# Single swaps in a nanobody against a SWIM zinc finger protein

The target was a SWIM zinc finger protein from Desulfallas thermosapovorans, possibly just one domain of it. The site was a mostly helical surface, with the hydrophobic residues of a shared patch bordered by charged ones.

Target sequence: MLRRLLGKVDDGRFGRALAGMQAGWQWECKERKAGYVEGYVKHGSKQYMVVIERRGRGGTARCSCEDAVKRGVLCKHIAFAAMSELGLAAAARSAHRQLQVLGR

Starting nanobody (VHH, 113 residues): DVQLVESGGGLVQPGGSLRLSCAASESILSSEWMAWYRQGPGEQRELVAVIRRTGATFYADSVKGRFTISRDNAKNMVYLLMSNLRPEDTAVYYCNRDNNTPWGQGTQVTVSS

Structure prediction before any mutation:
Amino acid sequence: MLRRLLGKVDDGRFGRALAGMQAGWQWECKERKAGYVEGYVKHGSKQYMVVIERRGRGGTARCSCEDAVKRGVLCKHIAFAAMSELGLAAAARSAHRQLQVLGR
Amino acid sequence: DVQLVESGGGLVQPGGSLRLSCAASESILSSEWMAWYRQGPGEQRELVAVIRRTGATFYADSVKGRFTISRDNAKNMVYLLMSNLRPEDTAVYYCNRDNNTPWGQGTQVTVSS
């Protein structure tokens, strides 16, 4: 469960994932199936592979970034991927965009 | 699905304060986060504030120090206390949660002289 996984992310990395969201990071999901999500977190020329797999009621995750590989932690990229799948970063998904009011 | 109803918006002068409320139709205890977003005319919806289940809070830089998010799990309520309001805070404000919940109608905040 993505929600339980995200709940294990420390507040610092959670905050850095939010900062990434506002800085225009992108989550590109490559595969989504029952109990499995795989994709890339991208910003500029950098990308990091993230895999999240179900384990019981929660999940395990890995990322290709140095923080995850060397420290075995739920890094900011894993947090960003989970947030994106849960819709925290969902931009307006309106089928309609209103024209900007021309008063300038 | 959980329904979220925003209220508390209105017309206020610059420097004023408002408290927005978000009422949830079901328990919010299972949500890892609750959040406020806003959308100005012709703009994309932007994240304003987030509160985690643990109580940790996060804010957009444009509102940090002026806005406070809080939650009352017993009442299924989320609040946004807005202080020192500026004209650029004019927007429709929406709350949401960690489950791709459809957006509500929001509540309009207008900051004008």

Nothing was measured in a lab: all structures and outcomes here were computed. Residues are numbered sequentially along each chain, without an antibody numbering scheme.

At the start, binder W33, V50 and F58 gathered around target F14, while binder R52 and D98 formed salt bridges with target D11 and R3, respectively. Each trial made one swap in the template, meaning the best design up to that point.

## Trial 1: F58M

With F58M in CDR2, predicted binding surpassed that of the starting design. The phenylalanine had covered target D11, F14, G15 and L18, whereas methionine kept only D11 and F14. The nanobody repositioned, bringing its framework L47 against target L18 and into a backbone hydrogen bond with Q22, while giving up a few contacts elsewhere. A flexible hydrophobic chain may have allowed a better seating than the rigid ring. F58M entered the template.

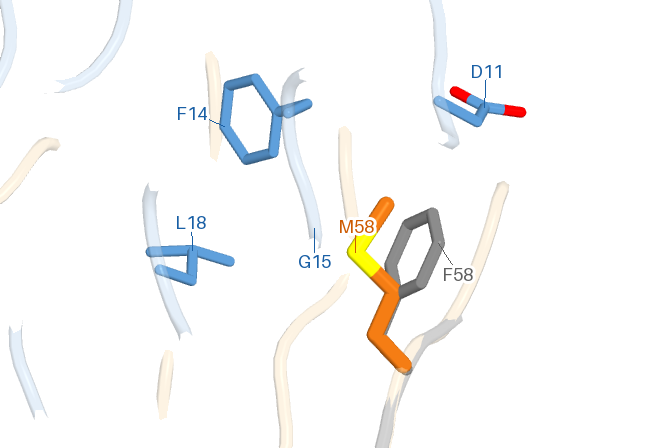
F58M near target D11, F14, G15 and L18, with the old binder laid onto the new pose (old side chain gray, new one orange, target residues blue). Dashes in these pictures mark polar contacts in a single prediction; the text counts only contacts that most of the models share.

## Trial 2: N99Q

The N99Q change in CDR3 was predicted to hurt binding badly. Asparagine had hydrogen-bonded to the backbone of target M83, but glutamine lay against target R3 instead. The binder moved, and its L47 lost hold of target Q22. One extra methylene probably put the amide out of register with its backbone partner.

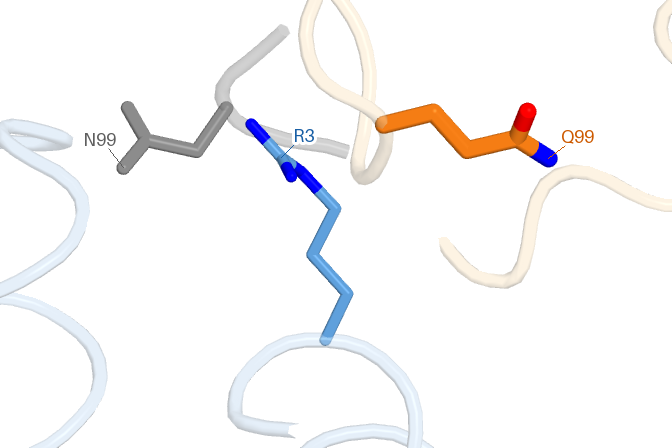
N99Q near target R3, with the old binder laid onto the new pose.

## Trial 3: R97T

With R97T in CDR3, the binder's predicted affinity fell sharply. Its arginine had sat near the like charge of target R3, and threonine only grazed target L88. Removing that repulsion might have been expected to help, but the binder shifted and its L47 left target Q22. The contacts did not explain the size of the loss.

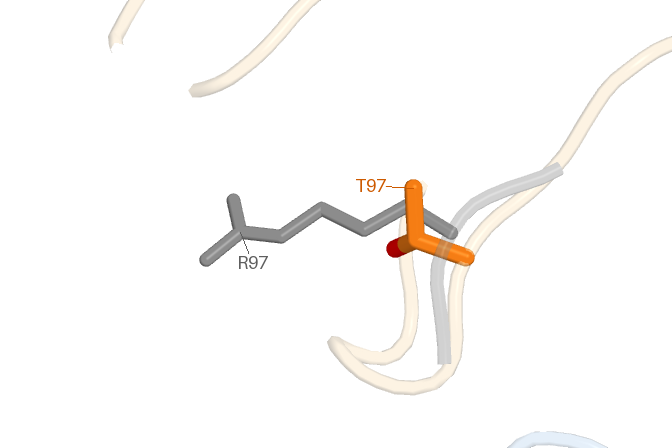
R97T, with the old binder laid onto the new pose and no target residue close enough to draw.

## Trial 4: M58D

Given M58D in CDR2, the model expected greatly diminished binding. Methionine had rested against target D11 and F14, and the aspartate variant could not be placed reliably. A short acid would plausibly cover F14 poorly and be repelled by D11.

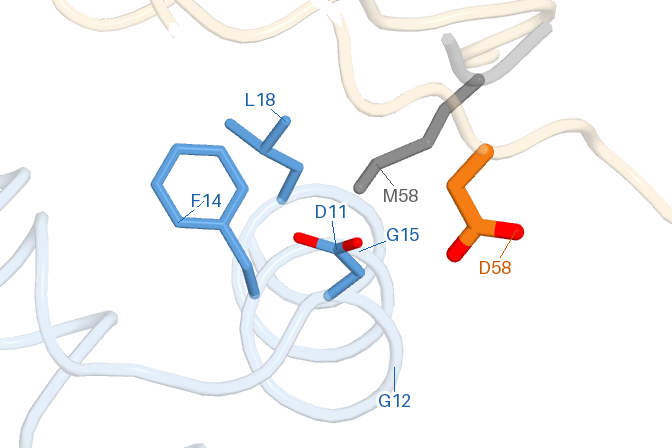
M58D with target D11, F14, G15 and L18.

## Trial 5: E32M

Predicted binding by the CDR1 variant E32M trailed far behind the template's. Glutamate had leaned on target L6, and with methionine no dependable complex emerged. A hydrophobic side chain looked a reasonable neighbor for leucine, so that contact alone could not account for the result.

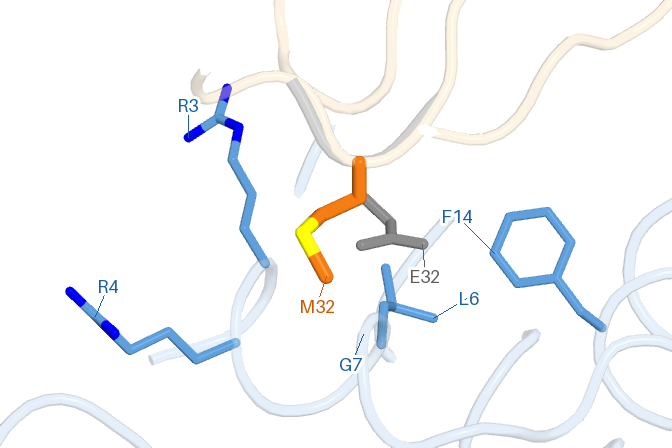
E32M near target R3, R4, L6 and F14, with the variant laid onto the earlier design's pose.

## Trial 6: E32Y

The E32Y change was computed to weaken binding severely. Tyrosine traded the glutamate's contact with target L6 for R3, R4 and G7. The nanobody settled differently, and its L47 lost both the hydrogen bond and the packing with target Q22. Like methionine, tyrosine lacked a negative charge, which may have mattered near the target's arginines, although E32 had shown no salt bridge.

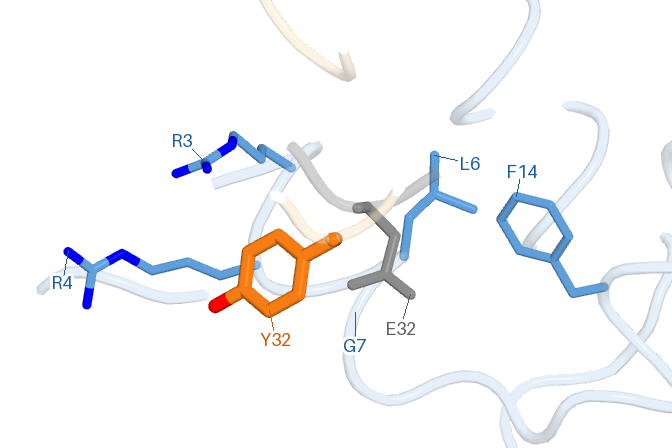
E32Y with target R3, R4, L6 and G7.

## Trial 7: R52Y

With R52Y in CDR2, expected affinity dropped steeply. Arginine had hydrogen-bonded to the backbone of target L6 and V9, formed a salt bridge with D11 and lain against F14. The tyrosine variant had no trustworthy placement. An aromatic ring might suit F14, but it could hardly replace both the charge and the multiple hydrogen-bond donors.

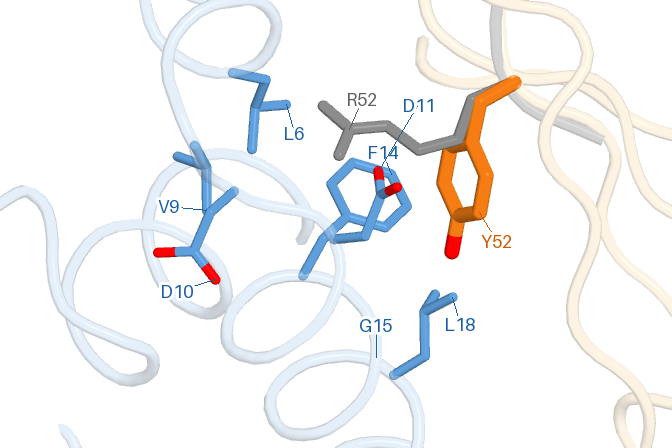
R52Y near target L6, V9, D11 and F14, with the variant laid onto the earlier design's pose.

## Trial 8: D98E

Given D98E in CDR3, the model expected improved binding. Glutamate kept the aspartate's packing and salt bridge with target R3, and binder E32 gained a contact with target F14. The longer acid may have reached R3 more comfortably, letting CDR1 settle closer. D98E joined F58M in the template.

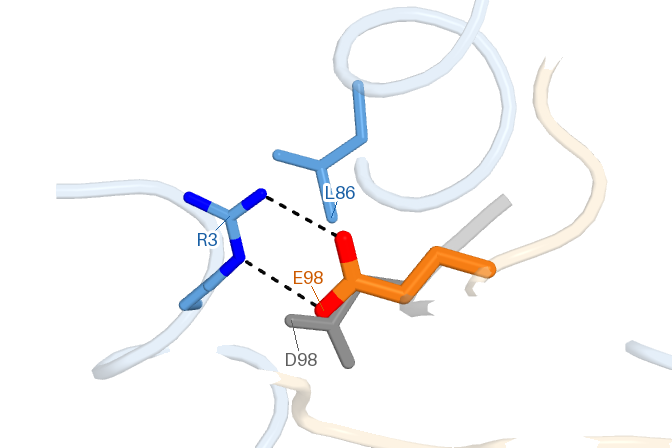
D98E with target R3 and L86.

## Trial 9: E32Q

Modelled binding by the E32Q variant fell well short of the template's. Glutamate had by now touched both target L6 and F14, while glutamine met only R3. The two side chains are nearly the same size, so this swap pointed to the negative charge as the feature that mattered.

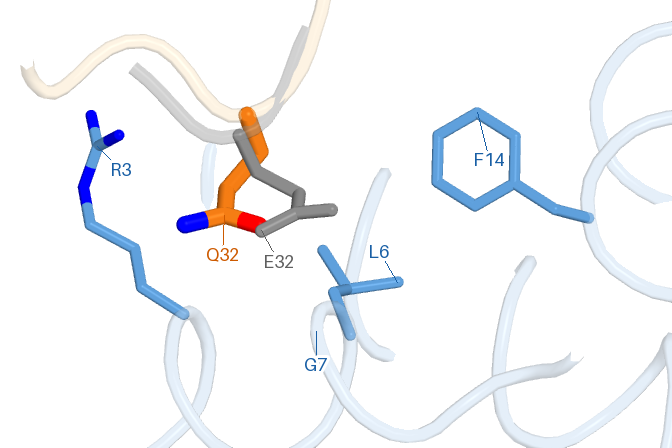
E32Q with target R3, L6 and F14.

## Trial 10: N100K

The N100K change in CDR3 was predicted to hurt binding. Asparagine had rested against target A90. Lysine kept that contact and added L86, but brought a positive charge close to target R3 and R93, and binder E32 lost target F14. Repulsion or extra bulk probably outweighed the added packing.

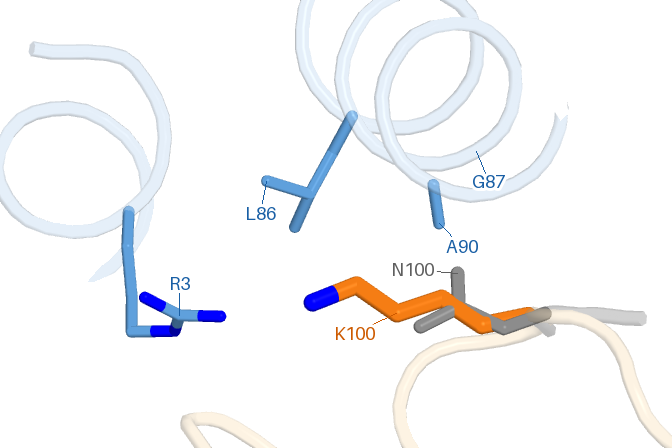
N100K with target R3, L86 and A90.

## Trial 11: M58V

With M58V, computed affinity went down by a wide margin. Valine touched only target G15, giving up the methionine's contacts with D11 and F14. Hydrophobicity alone was apparently not enough. Phenylalanine and methionine had both reached those residues, and the poor predictions for valine and aspartate suggested that length counted.

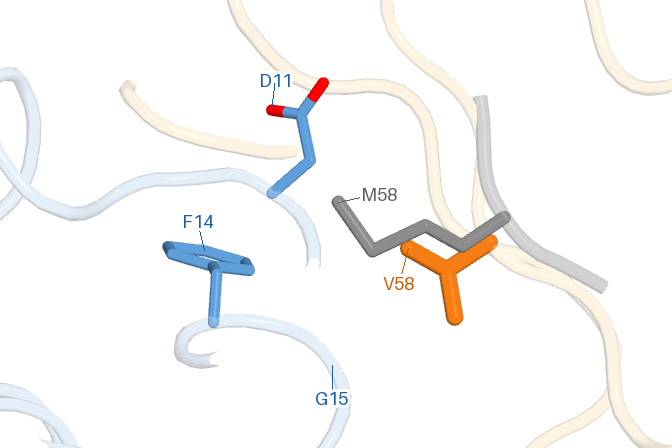
M58V with target D11, F14 and G15.

## Trial 12: E32M

Given E32M, this time in the template carrying E98, the model expected much weaker binding. Glutamate had contacted target L6 and F14, and the methionine variant again yielded no reliable arrangement. The longer acid in CDR3 did not make the one in CDR1 dispensable.

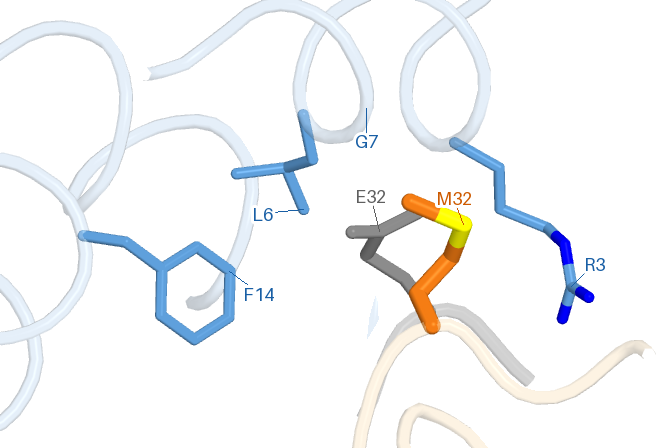
E32M with target R3, L6 and F14.

## Trial 13: W33H

Predicted binding by the CDR1 variant W33H lagged far behind the template's. Tryptophan had spanned target F14, L18 and M83, whereas histidine reached only F14. The binder also moved, taking its L47 off target Q22. The smaller, more polar ring likely left much of this hydrophobic patch uncovered.

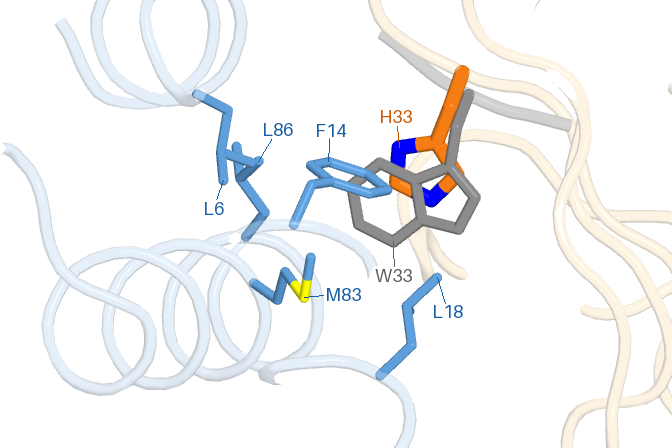
W33H with target F14, L18, M83 and L86.

## Trial 14: N100S

The N100S change was predicted to help binding. Asparagine had sat against target A90, while serine only brushed L86, G87 and A90, and binder L47 lost its hydrogen bond to target Q22. The contacts offered no clear reason for the gain. Together with the lysine result, it suggested that a small, neutral residue fitted best beside this helix. N100S joined F58M and D98E in the template.

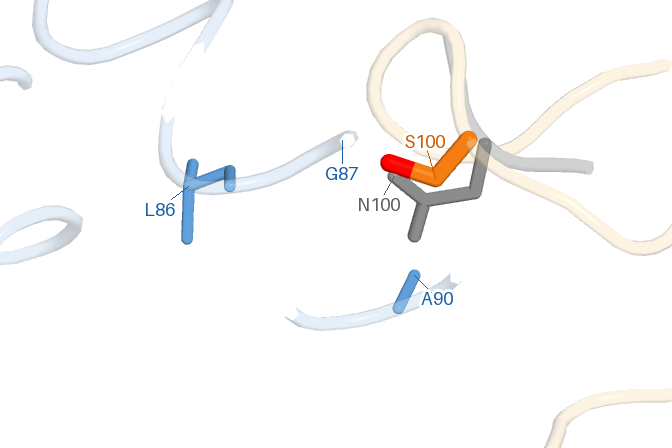
N100S with target L86, G87 and A90.

## Trial 15: R97D

With R97D, the binder's expected affinity fell heavily. Its arginine had been close to the positive target residues R3 and R93, yet aspartate formed no lasting contact with the target. Binder L47 regained its hydrogen bond to target Q22, but binder D1, E32 and W33 lost target S94, L6 and M83, respectively. Since threonine had also fared poorly, the arginine may have supported the nanobody's own loop arrangement.

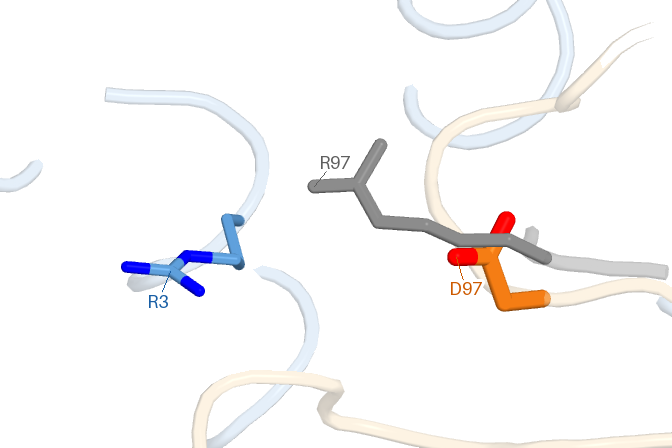
R97D with target R3.

## Trial 16: R52K

Given R52K, the model expected drastically reduced binding. Arginine had engaged target L6, V9, D11 and F14, and the lysine variant could not be positioned with any certainty. Keeping the positive charge was not sufficient. Both lysine and tyrosine lack the flat guanidinium group, which was probably needed to bind the backbone and D11 at once.

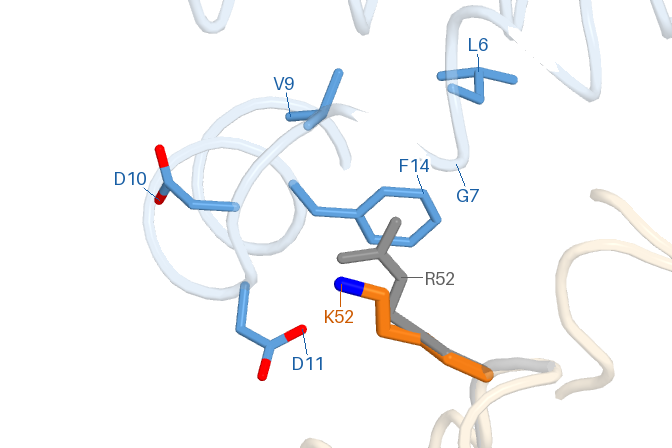
R52K near target L6, V9, D11 and F14, with the variant laid onto the earlier design's pose.

## Trial 17: W33F

Computed binding by the W33F variant was far below the template's. Tryptophan had covered target F14, L18, M83 and L86, while phenylalanine retained only F14 and M83. Binder N99 also lost its contact with target M21. As with histidine, a single ring seemed too small for the patch, even a fully hydrophobic one.

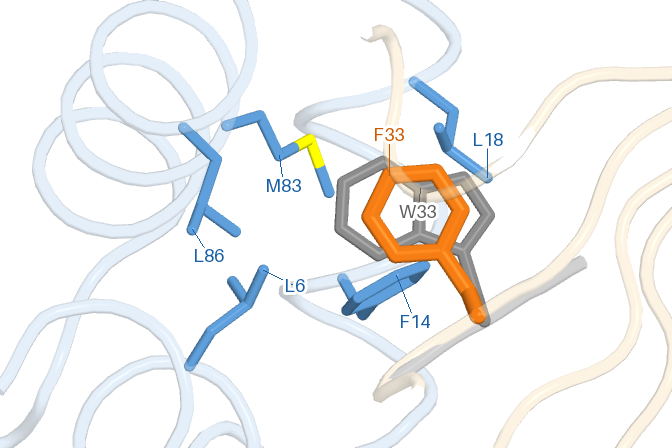
W33F with target F14, L18, M83 and L86.

## The resulting design

The best design overall carried F58M+D98E+N100S. It was predicted to bind far better than the starting nanobody, with a confidently modelled interface.

Final sequence: DVQLVESGGGLVQPGGSLRLSCAASESILSSEWMAWYRQGPGEQRELVAVIRRTGATMYADSVKGRFTISRDNAKNMVYLLMSNLRPEDTAVYYCNRENSTPWGQGTQVTVSS

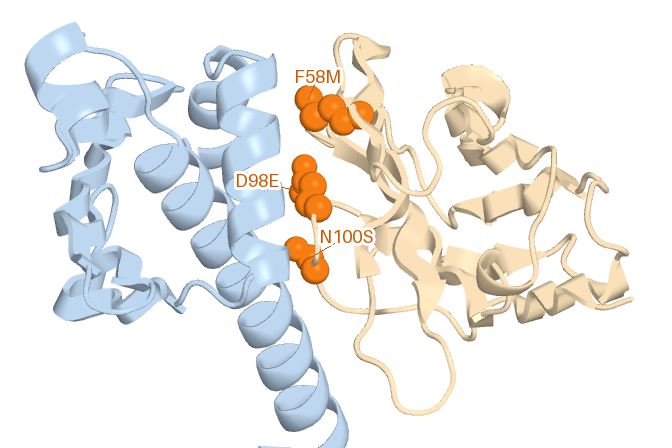
The whole final complex, with the target pale blue, the binder pale orange and the side chains that differ from the start as orange spheres.

## What the target wants from a binder

The predictions favored broad hydrophobic cover over target F14, L18, M83 and L86. Binder W33 supplied most of it, and neither smaller ring could stand in. Position 58 did best with a long, flexible hydrophobic chain reaching target D11 and F14. Binder L47 and V50 completed the cover at target L18, though neither was varied.

Around that patch, the predictions favored specific polar residues. Binder position 52 needed arginine for target D11 and the backbone of L6 and V9. Position 98 preferred glutamate to aspartate opposite target R3, and position 32 kept its glutamate against every alternative tried, probably because of its charge. In CDR3, asparagine beat glutamine at 99, serine did best at 100, and the binder's R97 was worth keeping despite nearby positive charges.

The predictions argued against short side chains at binder positions 33 and 58, removing the acid at 32, and placing lysine at 100 near target R3 and R93. Conservative chemistry was no safeguard, since R52K, E32Q, N99Q and W33F all brought large predicted losses.